The binder covers a patch of β-strands and neighbouring loops on a beta-lactamase superfamily protein from Cyanophyceae, a surface where acidic and basic side chains lie among nonpolar ones. The binder is a nanobody, and both chains are numbered sequentially as shown, without an antibody numbering scheme. Every structure and outcome here is a computed prediction, untested by experiment.

Target sequence: MNLFGESLPTDIEFVSKAGWTSQTRQETAYIATMDGKTKYILTVFAEDPDYSKDKTIFPAISKKVFELMSNQ

Starting nanobody: DVQLVESGGGSVQAGGSLRLSCAASGRLSDFVTMAWFRQAPGKEREFVVAILMRNGKTSYADSVKGRFTISVDNAKDTVYLQMNSLKPEDTAVYYCAARKPIPDSVLPVEYWGLGTQVTVSS

The two are predicted to dock like this:
Amino acid sequence: MNLFGESLPTDIEFVSKAGWTSQTRQETAYIATMDGKTKYILTVFAEDPDYSKDKTIFPAISKKVFELMSNQ
Amino acid sequence: DVQLVESGGGSVQAGGSLRLSCAASGRLSDFVTMAWFRQAPGKEREFVVAILMRNGKTSYADSVKGRFTISVDNAKDTVYLQMNSLKPEDTAVYYCAARKPIPDSVLPVEYWGLGTQVTVSS
């Protein structure tokens, strides 16, 4: 399940790899606008069940990063 | 190992139309994005249009919106650029580009064609 994409627009490039255990979650993604003006790699690891099991954390981080990278 | 071959360029009077083709040596469904870029003499290469292969969403440069249309023929593994209402400022070499995912990496590989010349005379 690639949580970084859940909060992003549907008209962007998105390539992601995600993994998890009962205690951890990690995702890394290439995120880019189609015109090439914004592009970056986002990687997040969560090692605490309070963060890794809460499926709202990774989408929220991804959304905020996209907003910040797009306003530069 | 992916080849992109553009065709359909040529000379046309302002107001005319051309259709460019980009034939891929692989399946279009294997790509993340396919795009057209252009480069006029003495200028930086600029974005024209792209299409996301997963959902068909498109993004056009402002300078071509309403005049240019990208389309896809998956059976022929070919992408098209329909260029209408051409202007002298559209004169450039037009390049087809694609990004393809690879195993074990999120960073896609970029492929580029050699380009096709479009000349629009006033």

The target's strands present E13, V15, K17 and Y30 to the nanobody's CDR1 and CDR3. One target loop offers T10, D11 and I12 to CDR2, while another lays M34 and D35 against the binder's framework residue F47. Each round makes one or more swaps in the template, the best design so far.

## Round 1: positions 33 and 99

T33→D + R99→M makes predicted binding much weaker. In the template, T33 of CDR1 hydrogen-bonds to target E13, and R99 of CDR3 forms a salt bridge with it. The variant cannot be placed reliably. Removing a positive partner while bringing a second carboxylate toward E13 is a plausible cause, though the two effects are not separated.

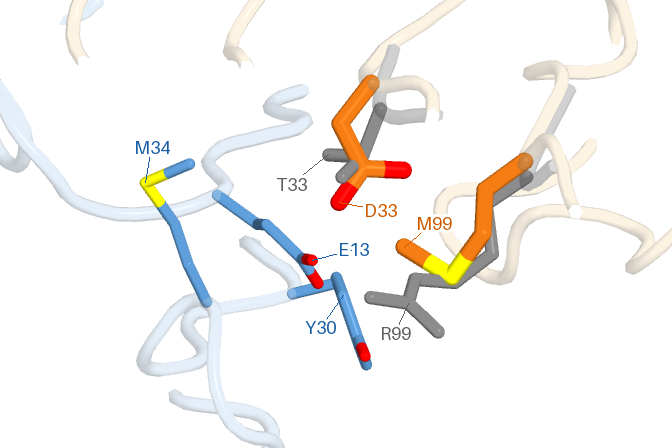
T33→D + R99→M near target E13, Y30 and M34, with old side chains gray, new ones orange and target residues blue. These views use one predicted model apiece and draw its polar contacts as dashes; the text goes by what most predictions agree on, which may be fewer bonds.

## Round 2: positions 52 and 55

With L52→F + N55→Q, predicted binding is greatly reduced. In CDR2, L52 lies along target D11, I12 and E13, and N55 hydrogen-bonds to the backbone of target T10. Both replacements are larger and may not fit against this loop, but there is no dependable model of the complex to confirm it.

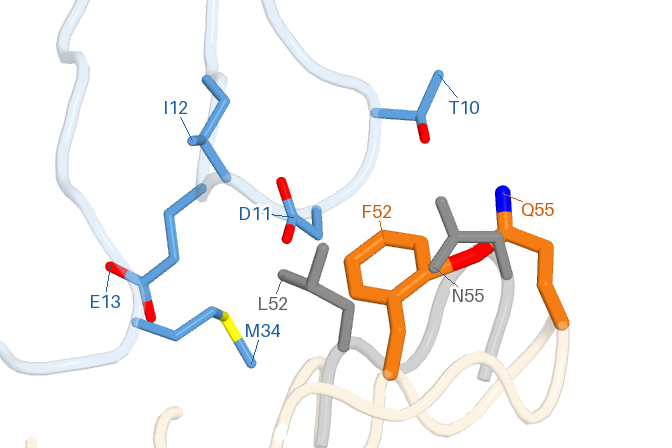
L52→F + N55→Q beside target T10 to E13 and M34.

## Round 3: position 32

V32→L gives stronger predicted binding. This CDR1 residue touches target E13 and V15 both before and after the swap. Leucine reaches one carbon farther than valine, so it probably fits more closely against the same partners. L32 enters the template.

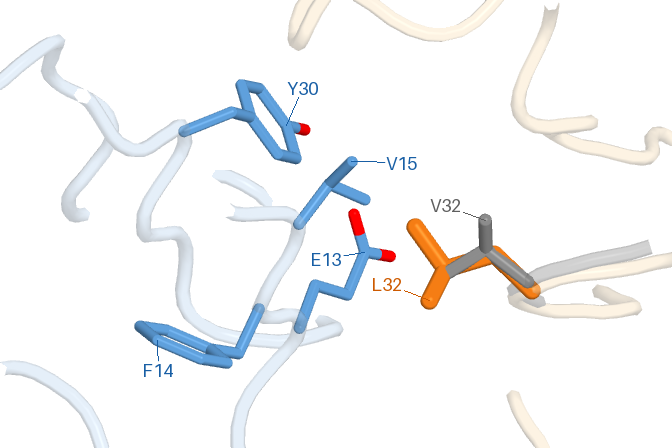
V32→L with target E13, F14, V15 and Y30.

## Round 4: position 55

After N55→F, predicted binding is weaker. The phenyl ring cannot replace asparagine's hydrogen bond to the target T10 backbone and finds no lasting contact of its own. Two binder neighbours also lose hydrogen bonds, R54 to the target I12 backbone and K57 to T10, suggesting that these CDR2 contacts support one another.

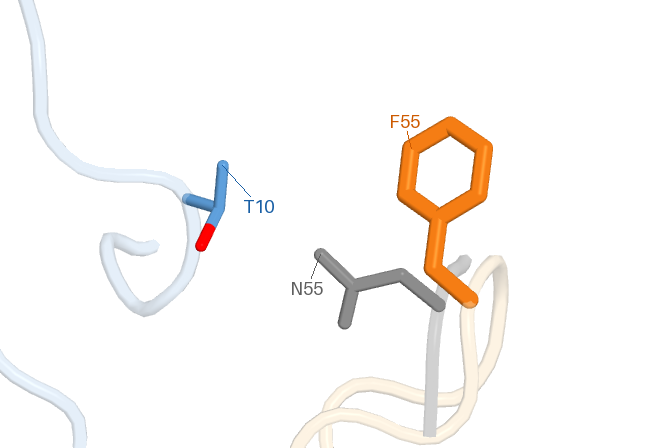
N55→F next to target T10.

## Round 5: position 52

L52→T sharply reduces predicted binding. Leucine spans target D11, I12, E13 and M34 in the current template, whereas the shorter, more polar threonine reaches only M34. Binder R54 and K57 again lose their hydrogen bonds to the target loop, so leucine's fit may help hold CDR2 in position.

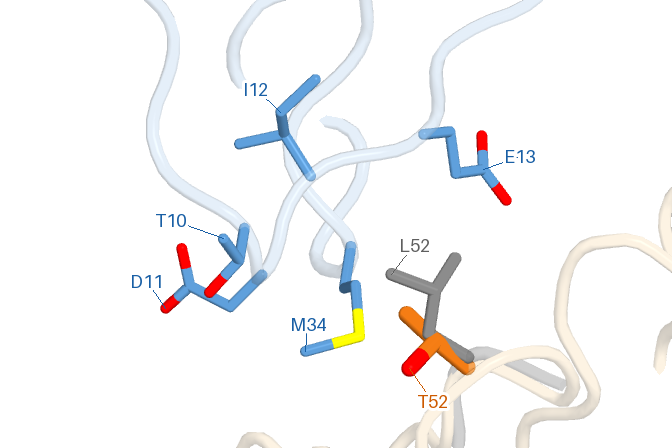
L52→T among target T10 to E13 and M34.

## Round 6: positions 50 and 99

For A50→V + R99→N, predicted binding is far weaker. The small A50 of CDR2 rests against target M34, and R99 pairs with target E13. Valine could crowd the methionine, and the short, neutral asparagine cannot form a salt bridge. The variant has no trustworthy pose, and either swap could be responsible.

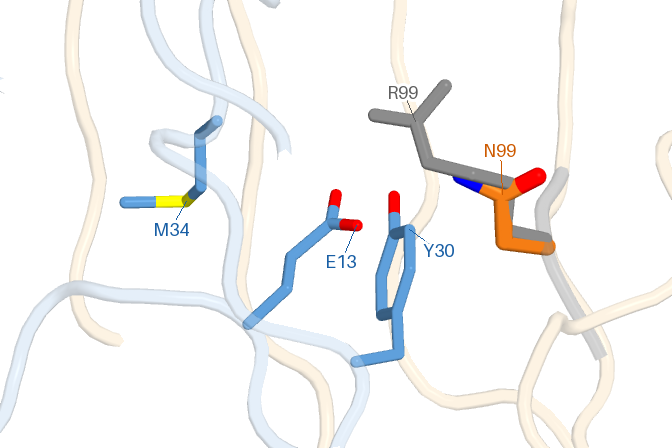
R99→N near target E13, Y30 and M34, with the variant laid onto the template's pose.

## Round 7: position 106

V106→K leaves predicted binding weaker. This CDR3 valine nestles against two target strands, touching V15, S16 and K17 on one and T28, A29 and Y30 on the other. Lysine only grazes target Y30 and I41, as if the site cannot house a long, charged side chain. Elsewhere, binder L32 gains contact with Y30 while F47 parts from target M34.

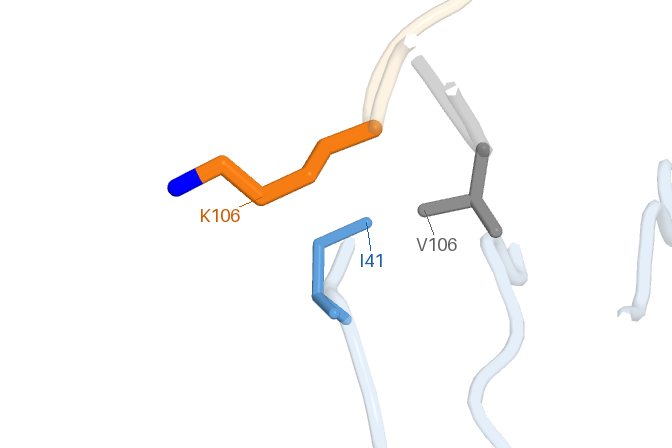
V106→K near target I41, with the old binder laid onto the new pose.

## Round 8: position 59

With S59→Q, predicted binding is essentially unchanged. Serine in CDR2 touches target M34; glutamine keeps that contact and extends to hydrogen-bond with target D35. The new bond may only repay the cost of ordering a longer side chain and displacing water. The template keeps S59.

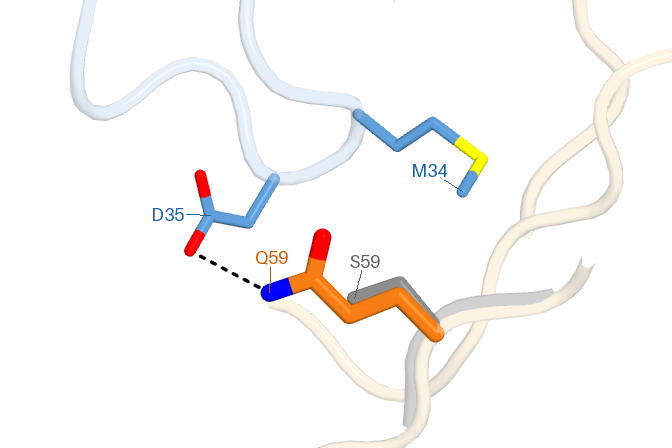
S59→Q beside target M34 and D35.

## Round 9: positions 57 and 99

K57→R + R99→K improves predicted binding. R57 retains the hydrogen bond to target T10 and the contact with D11. K99 keeps the salt bridge to target E13 and adds a hydrogen bond to Y30, although it sits near the like charge of target K39. Binder L52 loses touch with target I12. The Y30 bond may contribute, but neither swap is tested alone. Both join L32 in the template.

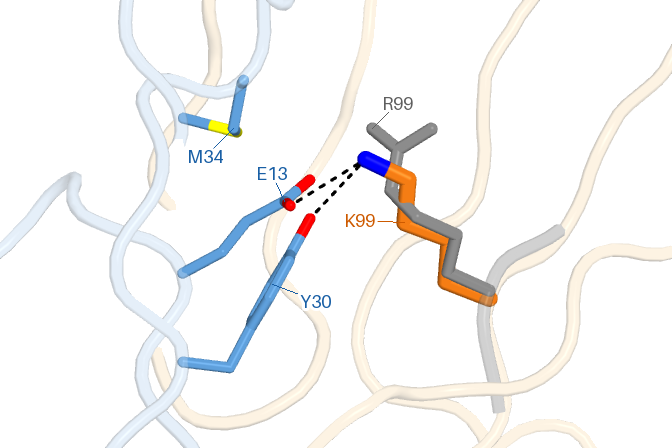
R99→K with target E13, Y30 and M34.

## Round 10: positions 51 and 101

Predicted binding is reduced by I51→A + P101→W. Position 51 in CDR2 only brushes target M34 with either residue. In CDR3, proline touches target V15, and tryptophan adds Y30.

Contacts shift around them. Binder D104 gains a salt bridge to target K17, and L32 and L52 reach target Y30 and I12, respectively. However, binder P103 loses its backbone hydrogen bond to K17, V106 leaves V15, and T33 loses its close fit against target E13. The bulky ring may displace CDR3, or trimming I51 may loosen the nanobody itself.

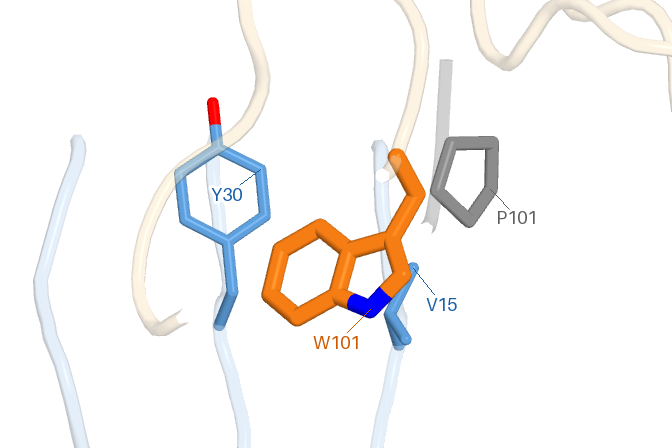
P101→W against target V15 and Y30.

## Round 11: positions 32 and 57

L32→V + R57→G yields much weaker predicted binding. Valine still meets target E13 and V15, but it reverses the favourable swap of round 3. Glycine gives up arginine's contacts with target T10 and D11 and merely skims M34. The bond from the binder's P103 backbone to target K17 also disappears. Both swaps probably cost something, in unknown shares.

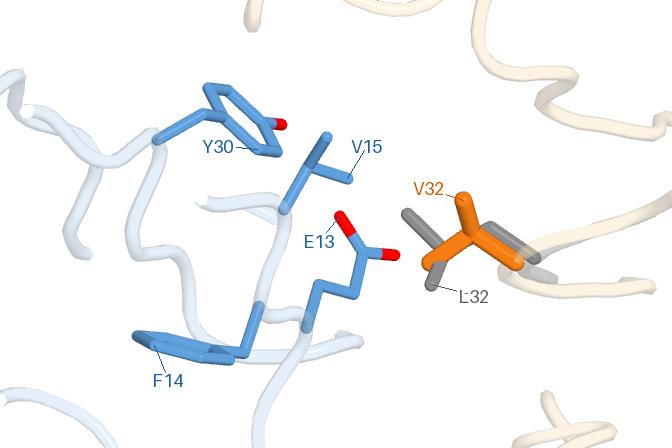
L32→V with target E13, F14, V15 and Y30.

## Round 12: position 55

N55→S weakens predicted binding. Serine can form hydrogen bonds, yet it makes no persistent target contact, perhaps because it is too short to reach the target T10 backbone as asparagine does. Binder R54 also loses its bond to the target I12 backbone. Polarity alone seems insufficient here.

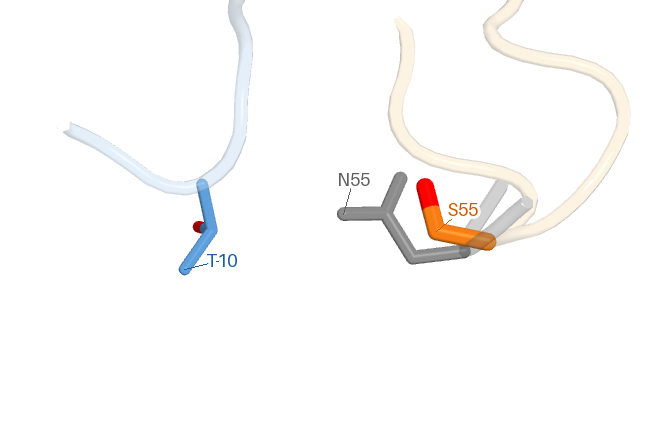
N55→S next to target T10.

## Round 13: position 32

With L32→N, predicted binding is greatly reduced. Asparagine is close to leucine in size, but it loses target E13 and scarcely reaches V15. The hydrogen bonds from binder T33 to E13 and from the P103 backbone to target K17 go as well. Taken with the valine result, this suggests that the site needs both nonpolar character and sufficient reach.

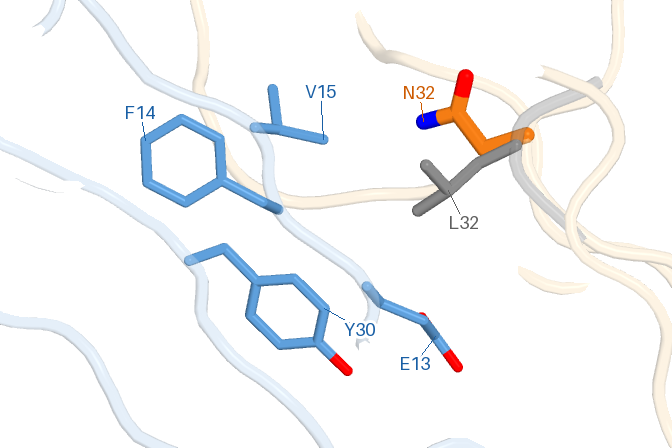
L32→N with target E13, F14, V15 and Y30.

## Round 14: positions 55 and 106

Predicted binding is far weaker after N55→M + V106→A. Methionine touches target T10 without asparagine's backbone hydrogen bond, and binder R54 loses its bond to target I12. Alanine retains only target T28 and A29 from valine's broad footprint. The size of the loss may reflect damage to two separate parts of the interface at once.

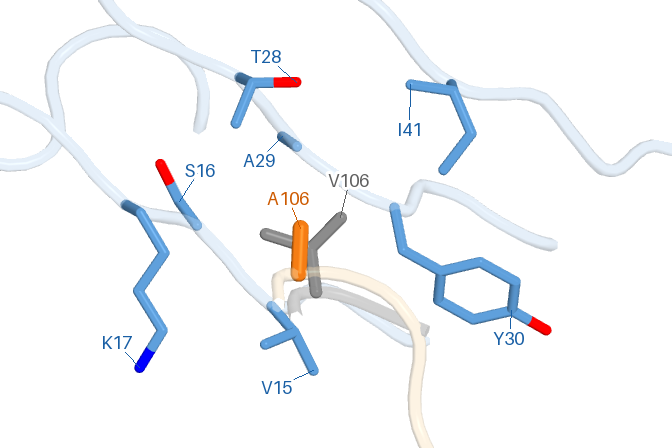
V106→A among target V15 to K17, T28 to Y30 and I41.

## Round 15: positions 57 and 101

R57→Q + P101→W reduces predicted binding. Glutamine keeps the hydrogen bond to target T10 and adds one to the D11 backbone, but removes a positive charge beside that acidic residue. Tryptophan again adds target Y30 while the binder's P103 loses its bond to K17. Binder V106 trades target V15 and S16 for I41. Both tryptophan variants disturb CDR3 similarly, which casts suspicion on W101 without isolating it.

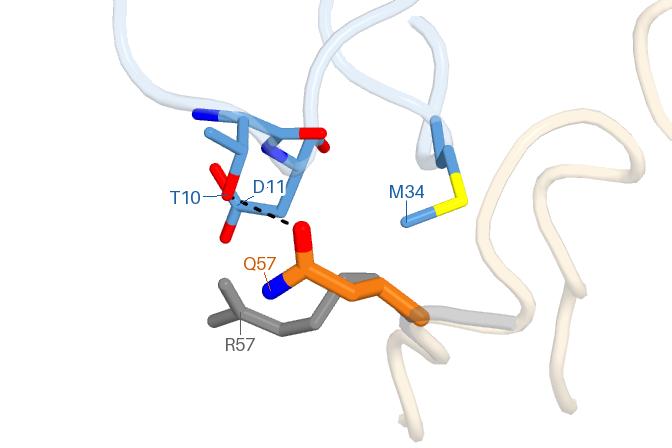
R57→Q near target T10, D11 and M34.

## Round 16: position 103

P103→M leaves predicted binding about the same. This CDR3 position hydrogen-bonds to target K17 through its backbone, and methionine preserves the bond, which likely explains why the side chain matters little. P103 stays in the template.

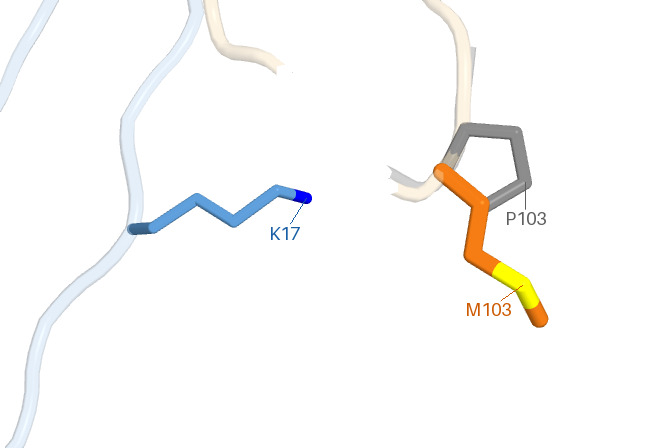
P103→M beside target K17.

## Round 17: positions 33 and 101

T33→V + P101→A results in weaker predicted binding. Valine has threonine's shape and still touches target E13, but lacks the hydroxyl that hydrogen-bonds to it. Alanine keeps proline's contact with target V15, while binder L52 exchanges target M34 for I12. The missing hydroxyl is a likely cost, though losing proline's rigidity could matter too.

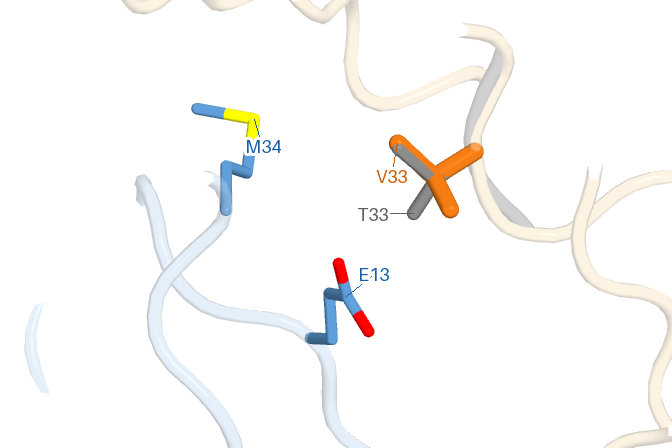
T33→V near target E13 and M34.

## Round 18: position 33

After T33→S, predicted binding is practically unchanged. Serine keeps both the contact and the hydrogen bond with target E13, although binder L52 slips away from target M34. Threonine's methyl group thus appears dispensable when the hydroxyl remains. The template retains T33.

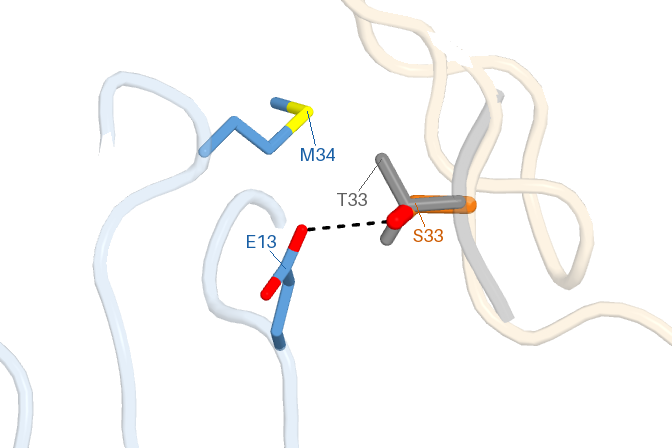
T33→S near target E13 and M34.

## Round 19: position 58

T58→L makes no appreciable difference to predicted binding. Either side chain at this CDR2 position has only glancing contact with target M34, so the added nonpolar surface probably has little to act on. The swap is not carried forward.

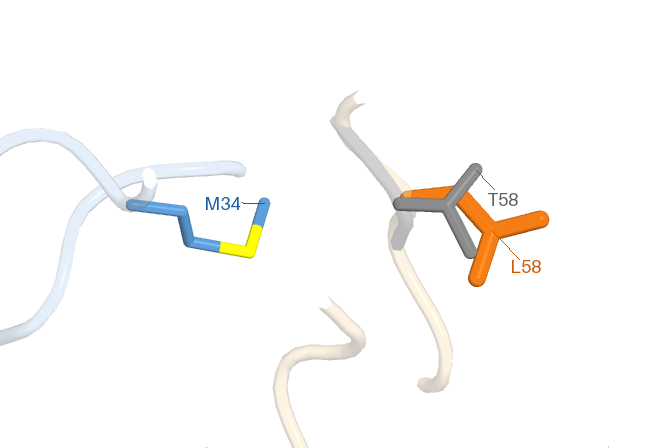
T58→L near target M34.

## What the target favours

The best design is the template from round 9, carrying V32→L + K57→R + R99→K. Its predicted binding is much stronger than that of the starting nanobody, and its interface is modelled with confidence.

Final nanobody: DVQLVESGGGSVQAGGSLRLSCAASGRLSDFLTMAWFRQAPGKEREFVVAILMRNGRTSYADSVKGRFTISVDNAKDTVYLQMNSLKPEDTAVYYCAAKKPIPDSVLPVEYWGLGTQVTVSS

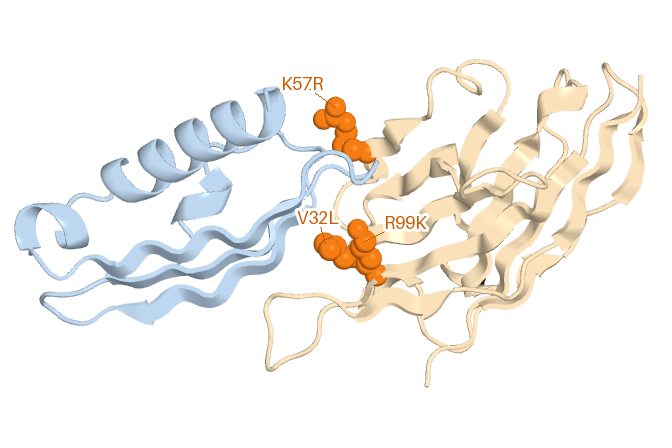
The final complex, with the target pale blue, the binder pale orange and the changed side chains L32, R57 and K99 as orange spheres.

On the target's strands, the predictions favour polar partners for E13 with aliphatic side chains nearby. That means a hydroxyl at binder position 33, from threonine or serine, and a positive charge at 99, where lysine does best in combination with R57. Leucine at 32 covers target E13 and V15, and valine at 106 spans the strands bearing V15 and Y30. CDR3 also holds target K17 through the backbone at 103, with either proline or methionine.

Along the target loop from T10 to I12, the predictions favour leucine at binder position 52, asparagine at 55 and a basic residue at 57, with R54 bonding to the target backbone. Positions 58 and 59 tolerate the swaps tried but gain nothing from them.

The models argue against a polar residue at 32, a short polar one at 52, lysine at 106 and every tested replacement of N55. Paired swaps also caution, less directly, against removing the charge at 57 or 99, dropping the hydroxyl at 33, or placing tryptophan at 101. On this surface, an added contact does not improve predicted binding when established contacts are lost along the way.